A site that mixes oily side chains with charged ones sets a binder two tasks at once. It must cover the nonpolar patches while leaving the acids and bases around them with either a partner or access to water. Here that surface lies on the helices of a hemerythrin-like domain-containing protein from Actinomycetes, and the design facing it is a 64-residue minibinder.

Target sequence: MVTHDRATALSIQLTLTHQALRERVAVLRHQLRSGGQGGPPAGSDLLEHCTSFCDALERHHTGEDGGLFPALRRKFPELAPMIDKLAEDHWLIAGILRRVGELATAHNADPAAVAGELDGLAAIMDSHFAFEERRIGSAIDALKATRREIAAAEWLIAGQP

Starting binder: MLSPEDRAWRREMLERLKPRLAEAVADADTEEGREDIEMYSALIEFYGDEGQRVRLRAVLEAAA

The two are predicted to dock like this:
């Protein structure tokens, strides 16, 4: 039909980014609890991976807030309430990420406390990603913006290490 | 230990969730409504005080 660039829809790239973030947080939660419960002790590398994950998720959302969401509001004004909800979810998540960062960089960091915050984050993140994929995926693909303009946005790169 | 800033953020978050939870409960027969209920319930269970958790459970029980 058309080039393979169109077959790799931006909504699919978003879903893949979300899947990578889901997998990263699931691995971190498991390792933090295994290291704290009788497996190898959680090392400084694992807690640093937690802060790296938080940075990746924050960059994903700030890229959406700064690029994708304004474009969607402009092209599809009827989506504004939905985009407002999604942006507020980013504010909620950002507060949790700040708490995770504080716990992970504390002098005597406690892996179980970090894992606890990541539990709340994972549930919120999963619901937020599913809503985003379901409600705005078609609109993302309909934006008509060049693939270079949208694909270079921070919102697609945060899921990759 | 929660900083004053963390306590203020939690309070503001939970206040913002009240109308969103009410809307989600009104839409509980949709997948989106159920997903929102799960999200807001997790936020209240993880970050709310016991009074807020009791009120959450009463709201959910009334909607069931």
């Amino acid at each position: 039909m058309v080039t393979h660039d169109r077959a790799t829809a931006l909504s699919i790239q978003l879903t893949l980014t979300h899947q990578a973030l889901r997998e990263r947080v699931a691995v971190l939660r498991h390792q933090l609890r295994s290291g704290g419960q009788g497996g190898p002790p959680a090392g400084s590398d694992l807690l640093e991976h937690c802060t790296s994950f938080c940075d990746a998720l924050e960059r994903h959302h700030t890229g959406e807030d700064g690029g994708l969401f304004p474009a969607l509001r402009r092209k599809f004004p009827e989506l504004a309430p939905m985009i407002d909800k999604l942006a507020e979810d980013h504010w909620l998540i950002a507060g949790i990420l700040r708490r995770v960062g504080e716990l992970a960089t504390a002098h005597n960091a406690d892996p179980a406390a970090v894992a606890g915050e990541l539990d709340g984050l994972a549930a919120i993140m999963d619901s937020h990603f599913a809503f985003e994929e379901r409600r705005i995926g078609s609109a993302i693909d309909a934006l008509k913006a060049t693939r270079r303009e949208i694909a270079a946005a921070e919102w697609l790169i945060a899921g990759q290490p | 230990m929660l900083s004053p800033e963390d306590r203020a953020w939690r309070r503001e978050m939970l206040e913002r969730l009240k109308p969103r939870l009410a809307e989600a409960v009104a839409d509980a027969d949709t997948e989106e409504g159920r997903e929102d209920i799960e999200m807001y319930s997790a936020l209240i269970e993880f970050y709310g005080d016991e009074g807020q958790r009791v009120r959450l459970r009463a709201v959910l029980e009334a909607a069931a």

The structures and binding outcomes that follow are all predictions, with no laboratory measurement behind them. Each candidate adds mutations to the baseline, the best design so far. Residues numbered up to 64 belong to the binder, and the target residues discussed all run from 85 upward.

## Candidate 1: R16G+R20Q+E32D

On the binder's first helix, Arg16 rests against the target's Trp91 and pairs with Glu88, while Arg20 forms salt bridges with Glu88 and Asp89. On the second helix, Glu32 lies against Phe131 and pairs with Arg134 and Arg135.

The variant's predicted affinity decreases, and the starting design stays. No reliable binding pose emerges. Removing positive charge opposite an acidic patch is a plausible cause, as is putting flexible glycine in a helix, but the mutations cannot be judged separately.

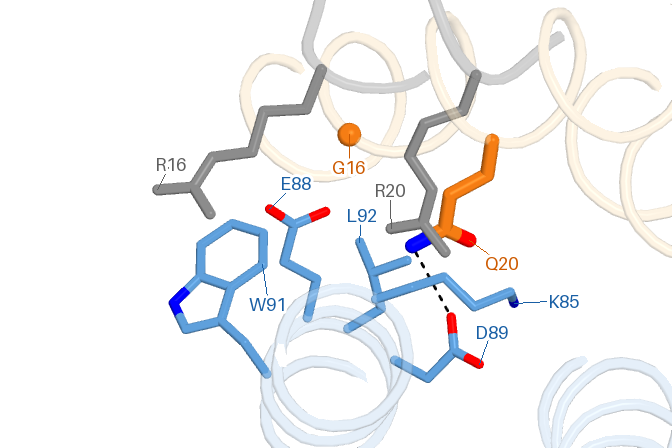
R20Q and R16G near the target's Glu88, Asp89 and Trp91, with old side chains in gray, new ones in orange and target residues in blue. In every panel, a dashed line is a polar contact in that particular model; only those that persist from model to model count as bonds in the text.

## Candidate 2: R20Y+M39F

Both mutations introduce aromatic rings. One replaces Arg20, partner to the target's Glu88 and Asp89, and the other replaces Met39, which lies against Ile124 and Ser127.

The binder bearing R20Y+M39F is predicted to underperform the baseline and is dropped. Its placement is uncertain. Tyrosine cannot supply arginine's charge, and rigid phenylalanine may not fit where methionine can bend.

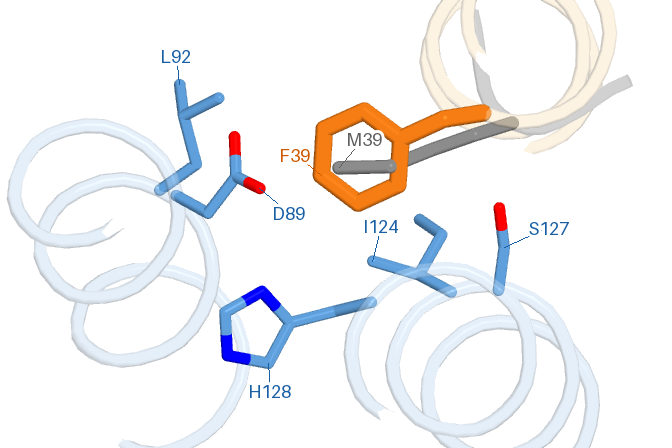
M39F beside the target's Ile124, Ser127 and His128.

## Candidate 3: L17W

Leu17, on the first helix, only grazes the target's Leu92. Tryptophan offers a much larger nonpolar surface.

L17W yields a binder expected to grip less firmly, so leucine stays. The model finds no convincing pose. A light contact need not mean spare room, and the indole may crowd either the target or the binder's own fold.

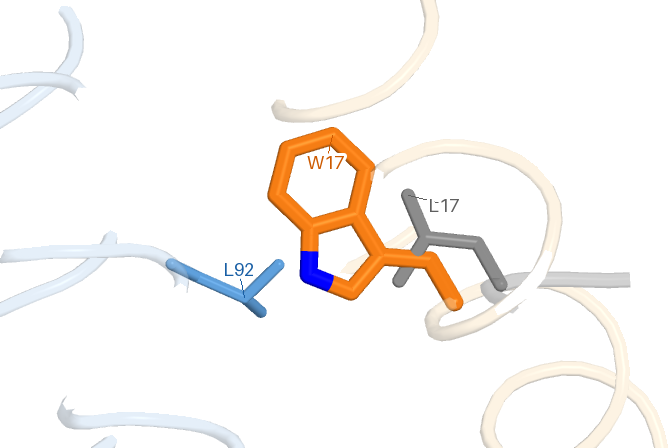
L17W near the target's Leu92, with the variant laid onto the earlier design's pose.

## Candidate 4: E32D+D36H

On the second helix, Glu32 meets the target's Phe131, Arg134 and Arg135, and Asp36 forms a salt bridge with Lys85.

Against the target, this variant performs better in the prediction and becomes the baseline. The shorter Asp32 keeps its arginine partners and its contact with Phe131, and now nestles against Arg135 too. His36 settles on Phe131. Elsewhere on the binder, Glu23 takes over the pairing with Lys85 and Glu31 engages Arg134. Covering the aromatic ring while keeping the nearby charges paired probably helps, though neither mutation can claim the gain alone.

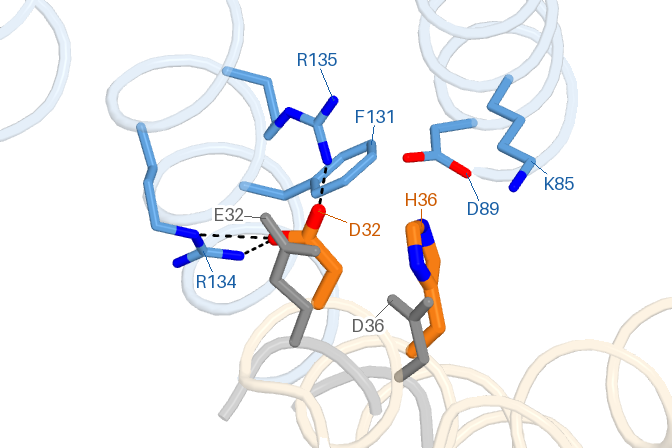
E32D and D36H with the target's Lys85, Phe131, Arg134 and Arg135.

## Candidate 5: M13F+E23D

Met13, on the first helix, lies against the target's Trp91 and Leu92. Farther along, Glu23 pairs with Lys85.

The M13F+E23D variant is predicted to lose affinity and is set aside. Phe13 keeps Leu92 and exchanges Trp91 for Ile96, while Asp23 finds no lasting partner. The binder's Trp9 also shifts from Trp91 and Leu92 toward Arg99. In this setting, the new packing apparently fails to repay what is lost.

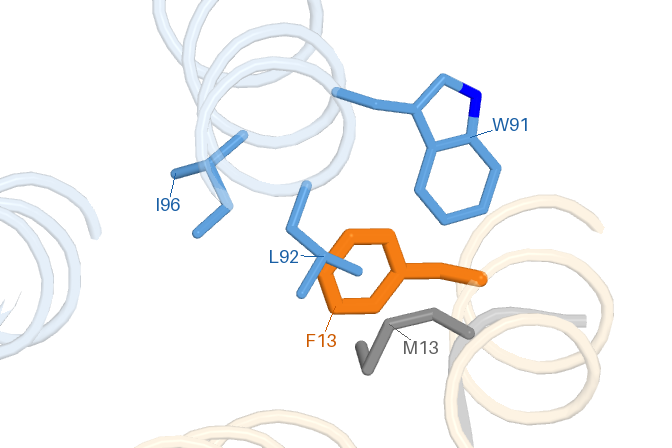
M13F among the target's Trp91, Leu92 and Ile96.

## Candidate 6: R20F+H36D+E38A

Arg20 pairs with the target's Glu88 and Asp89, His36 rests on Phe131, and Glu38, on the second helix, just brushes Ser127.

With these mutations, the predicted hold on the target loosens sharply, and the baseline stands. No dependable pose is found. Losing both the charge at position 20 and the ring at position 36 could explain it, although a role for E38A cannot be excluded.

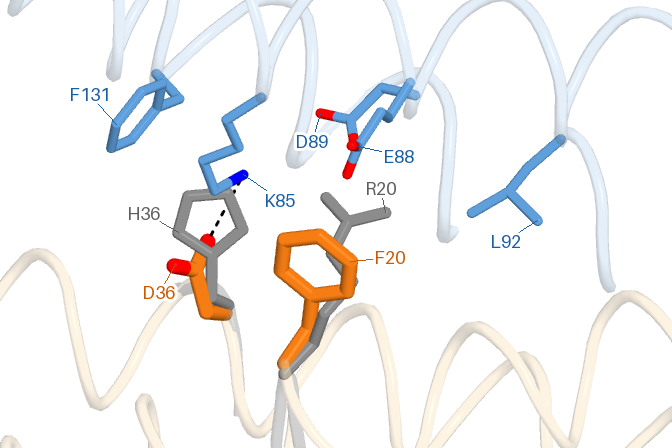
R20F and H36D near the target's Glu88, Asp89 and Phe131.

## Candidate 7: D6G

Asp6, early in the first helix, sits close to the target's Glu102, another negative charge. Glycine removes the side chain entirely.

The D6G variant's computed affinity decreases, so it is not kept. Gly6 makes no persistent contact. Any relief from repulsion may be outweighed by a floppier helix, or by losing an acid within reach of the target's Arg98 and Arg99.

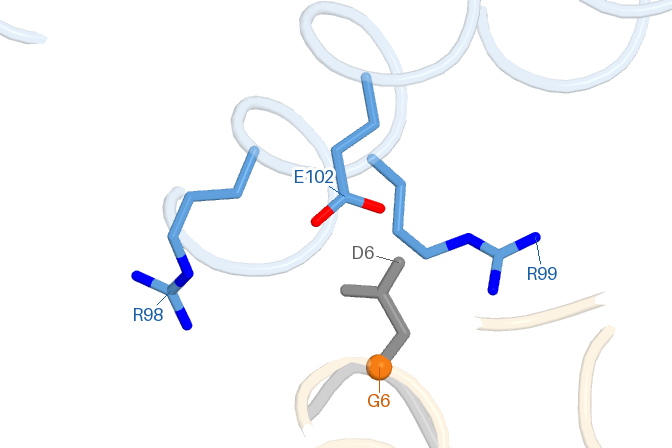
D6G near the target's Arg98, Arg99 and Glu102.

## Candidate 8: W9F

Trp9 spreads from the first helix across the target's Trp91, Leu92 and Gly95. Phenylalanine is also aromatic, but smaller.

The binder bearing W9F underperforms the baseline in the model, and tryptophan stays. The variant cannot be placed with confidence. Glycine leaves a shallow hollow on a helix surface, and a broad indole may cover the one at Gly95 better than a single ring can.

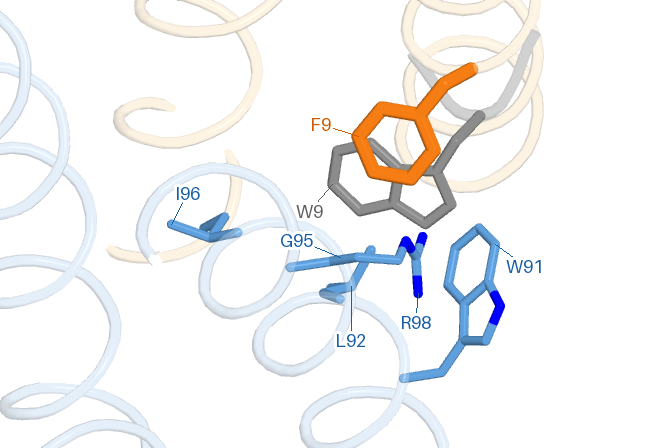
W9F near the target's Trp91, Leu92 and Gly95, with the variant laid onto the earlier design's pose.

## Candidate 9: F46R

Phe46, on the second helix, lies over the target's Gly120. Arginine replaces its ring with a long, positively charged side chain.

F46R yields a binder predicted to grip more firmly, and it becomes the baseline. Arg46 donates a hydrogen bond to the backbone of Gly116 and lies along Glu117. This edge of the site offers a backbone carbonyl and an acid, which probably suit arginine better than a purely nonpolar ring.

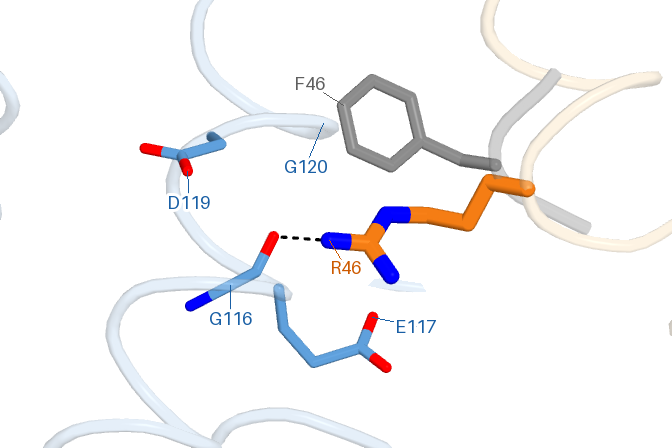
F46R beside the target's Gly116, Glu117 and Gly120.

## Candidate 10: D32Q+L43M

Both positions are on the second helix. Asp32 touches the target's Phe131 and pairs with Arg134 and Arg135, while Leu43 sits against Ile124.

Against the target, this variant is predicted to perform far worse and is discarded. Its pose is unresolved. Neutral glutamine cannot form salt bridges, which makes it the likelier culprit, but methionine may also fit Ile124 less snugly than leucine.

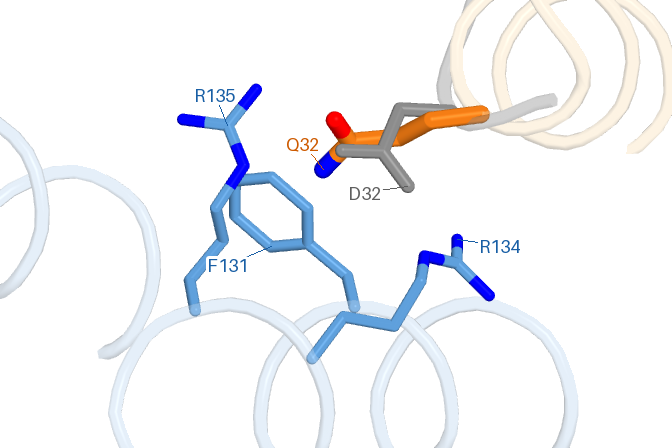
D32Q near the target's Phe131, Arg134 and Arg135, with the variant laid onto the earlier design's pose.

## Candidate 11: L17R+E35Y

Leu17 makes glancing contact with the target's Leu92. On the other helix, Glu35 forms a salt bridge with Arg134.

The L17R+E35Y variant is expected to lose much of its affinity, leaving the baseline in place. Yet the new contacts look attractive: Arg17 lies on Leu92 and pairs with Glu88 and Asp89, and Tyr35 meets Ser127, His128 and Phe131. They do not explain the drop. One possible hidden cost is stripping water from an arginine placed in a nonpolar spot.

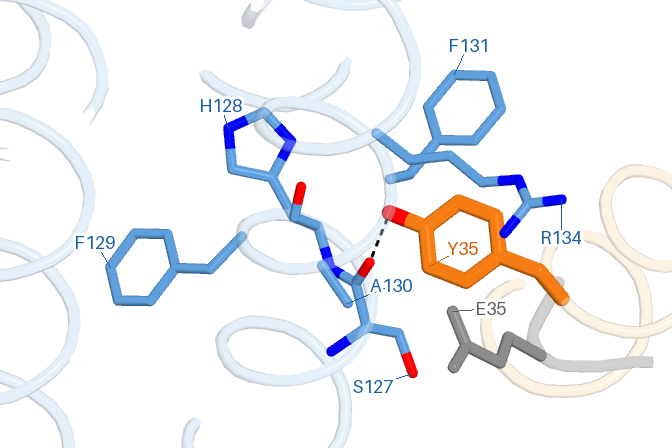
E35Y beside the target's Ser127, His128, Phe131 and Arg134.

## Candidate 12: E12F

Glu12, on the first helix, leans against the target's Trp91. The mutation swaps an acid for an aromatic ring.

With E12F, the modelled hold loosens dramatically, and glutamate stays. Phe12 makes no stable contact with the target, and the binder's Trp9 leaves Trp91 and Leu92. The helix seems to sit differently, although the contacts hardly account for so large a loss.

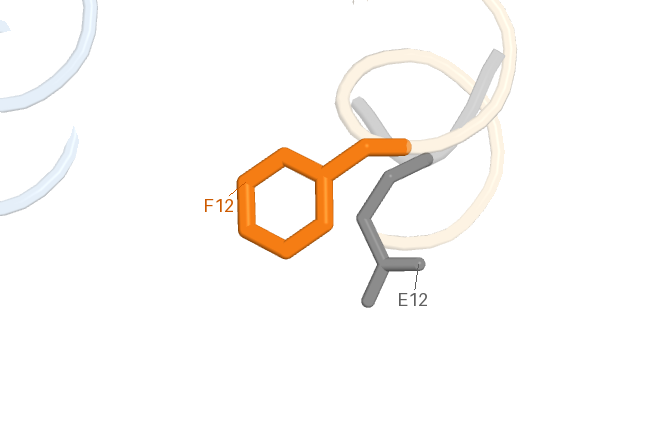
E12F with the old binder laid onto the new pose, where no target residue is close enough to draw.

## Candidate 13: L2Y+E23G

Leu2, in the binder's opening loop, skims the target's Arg99. Glu23 pairs with Lys85.

The variant's predicted affinity decreases, and neither mutation is kept. Tyr2 does settle against Arg99, but Gly23 has no regular partner. A new contact from a loop may be too little to offset a lost salt bridge and a helix loosened by glycine.

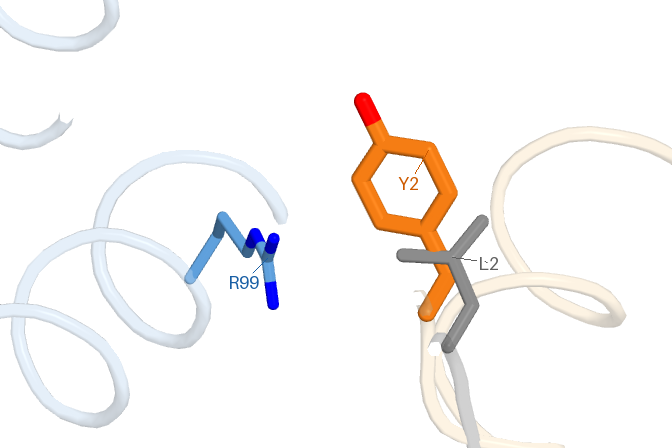
L2Y next to the target's Arg99.

## Candidate 14: D6E+A42V

In the current baseline, Asp6 pairs with the target's Arg98 and remains near Glu102. Ala42, on the second helix, has no consistent contact.

The binder bearing D6E+A42V is predicted to outperform the baseline and replaces it. Glu6 now lies against Arg99, though it gives up the Arg98 salt bridge and is still close to Glu102. Val42 reaches Gly120 and Ile124. A little extra length at one position and nonpolar bulk at the other plausibly improve the fit, but their shares are unknown.

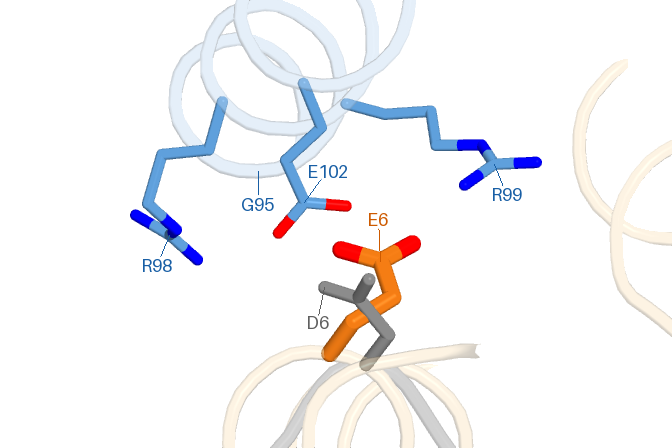
D6E among the target's Arg98, Arg99 and Glu102.

## Candidate 15: E35R

Glu35 forms a salt bridge with the target's Arg134. Arginine reverses the charge at this second-helix position.

E35R yields a binder expected to grip about as firmly, so the baseline is retained. Arg35 pairs with Asp126 and touches Ala130, but sits near the like-charged Arg134. The binder's Glu6 also loses its packing against Arg99. With both an acid and a base within reach, position 35 seems to trade one partner for another.

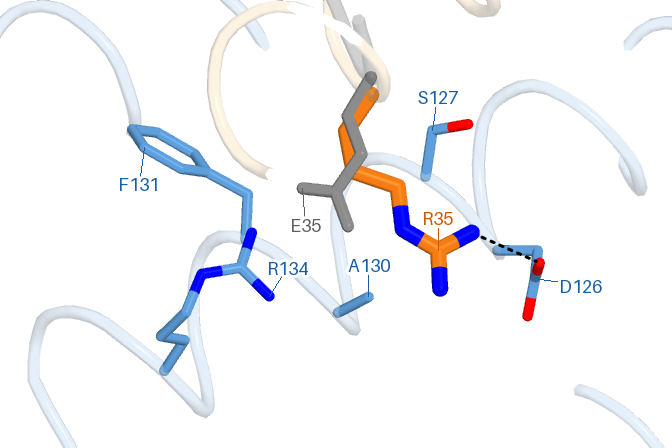
E35R near the target's Asp126, Ala130 and Arg134.

## Candidate 16: M13F+E23D+M39A

Met13 touches the target's Trp91 and Leu92, and Glu23 pairs with Lys85. Met39 now lies against Asp89, Ile124, Ser127 and His128.

Against the target, this variant is predicted to perform better and becomes the baseline. Phe13 meets Leu92 and Ile96, and Trp9 again leaves Trp91 and Leu92. Asp23 sits near the like-charged Glu88. Ala39 makes only light contact, but the binder's Tyr40 now hydrogen-bonds to Asp89 and packs against Ile124, while Glu6 pairs with Arg99.

Trimming Met39 may make room for Tyr40. That could explain why M13F+E23D fares differently here than in candidate 5, but the baseline has also changed since then, so M39A cannot take sole credit.

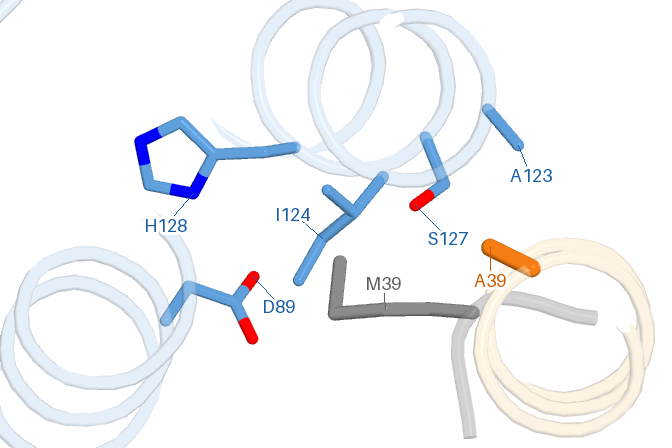
M39A near the target's Asp89, Ile124, Ser127 and His128.

## What the predictions favor

The best design carries D6E+M13F+E23D+E32D+D36H+M39A+A42V+F46R. It is predicted to bind far better than the starting design, with a confidently modelled interface.

Final binder: MLSPEERAWRREFLERLKPRLADAVADADTEDGREHIEAYSVLIERYGDEGQRVRLRAVLEAAA

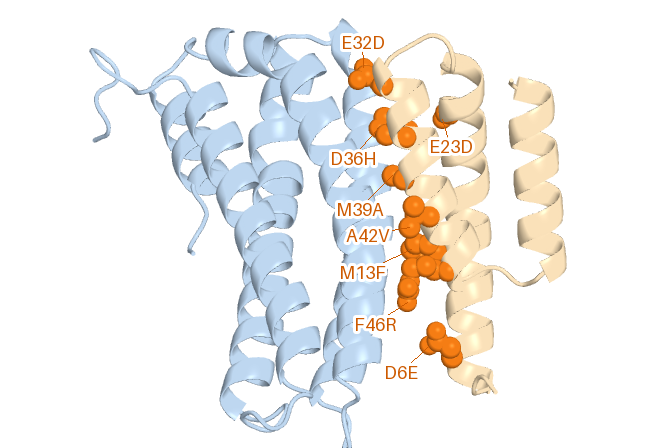
The whole final complex, with the target in pale blue, the binder in pale orange and side chains that differ from the start as orange spheres.

At the center of the site, the predictions favor well-fitted nonpolar side chains. The binder's Trp9 covers the target's Gly95 and Arg99, Phe13 and Leu17 meet Leu92, and Val42 and Leu43 cover the stretch from Gly120 to Ile124. A small residue at position 39 accompanies Tyr40's reach to Asp89, while Glu12 and Arg16 flank the target's Trp91.

Around that center, they favor complementary charges. Arg20 faces the target's Glu88 and Asp89, and Arg46 and Tyr47 engage Glu117. Acids at positions 6 and 27 answer Arg99 and Lys85. At the target's Arg134 and Arg135, Asp32 pairs with both, supported by Glu31 and Glu35 at Arg134 and by His36 on Phe131. Position 35 also tolerates arginine.

The models argue against shrinking Trp9, placing tryptophan at 17 or phenylalanine at 12, and introducing glycine into the first helix. They also disfavor neutralizing Arg20 or Asp32, though those changes are only seen alongside others. Extra contacts alone are a poor guide here: the favored designs keep the target's charges paired and give its nonpolar patches side chains that fit.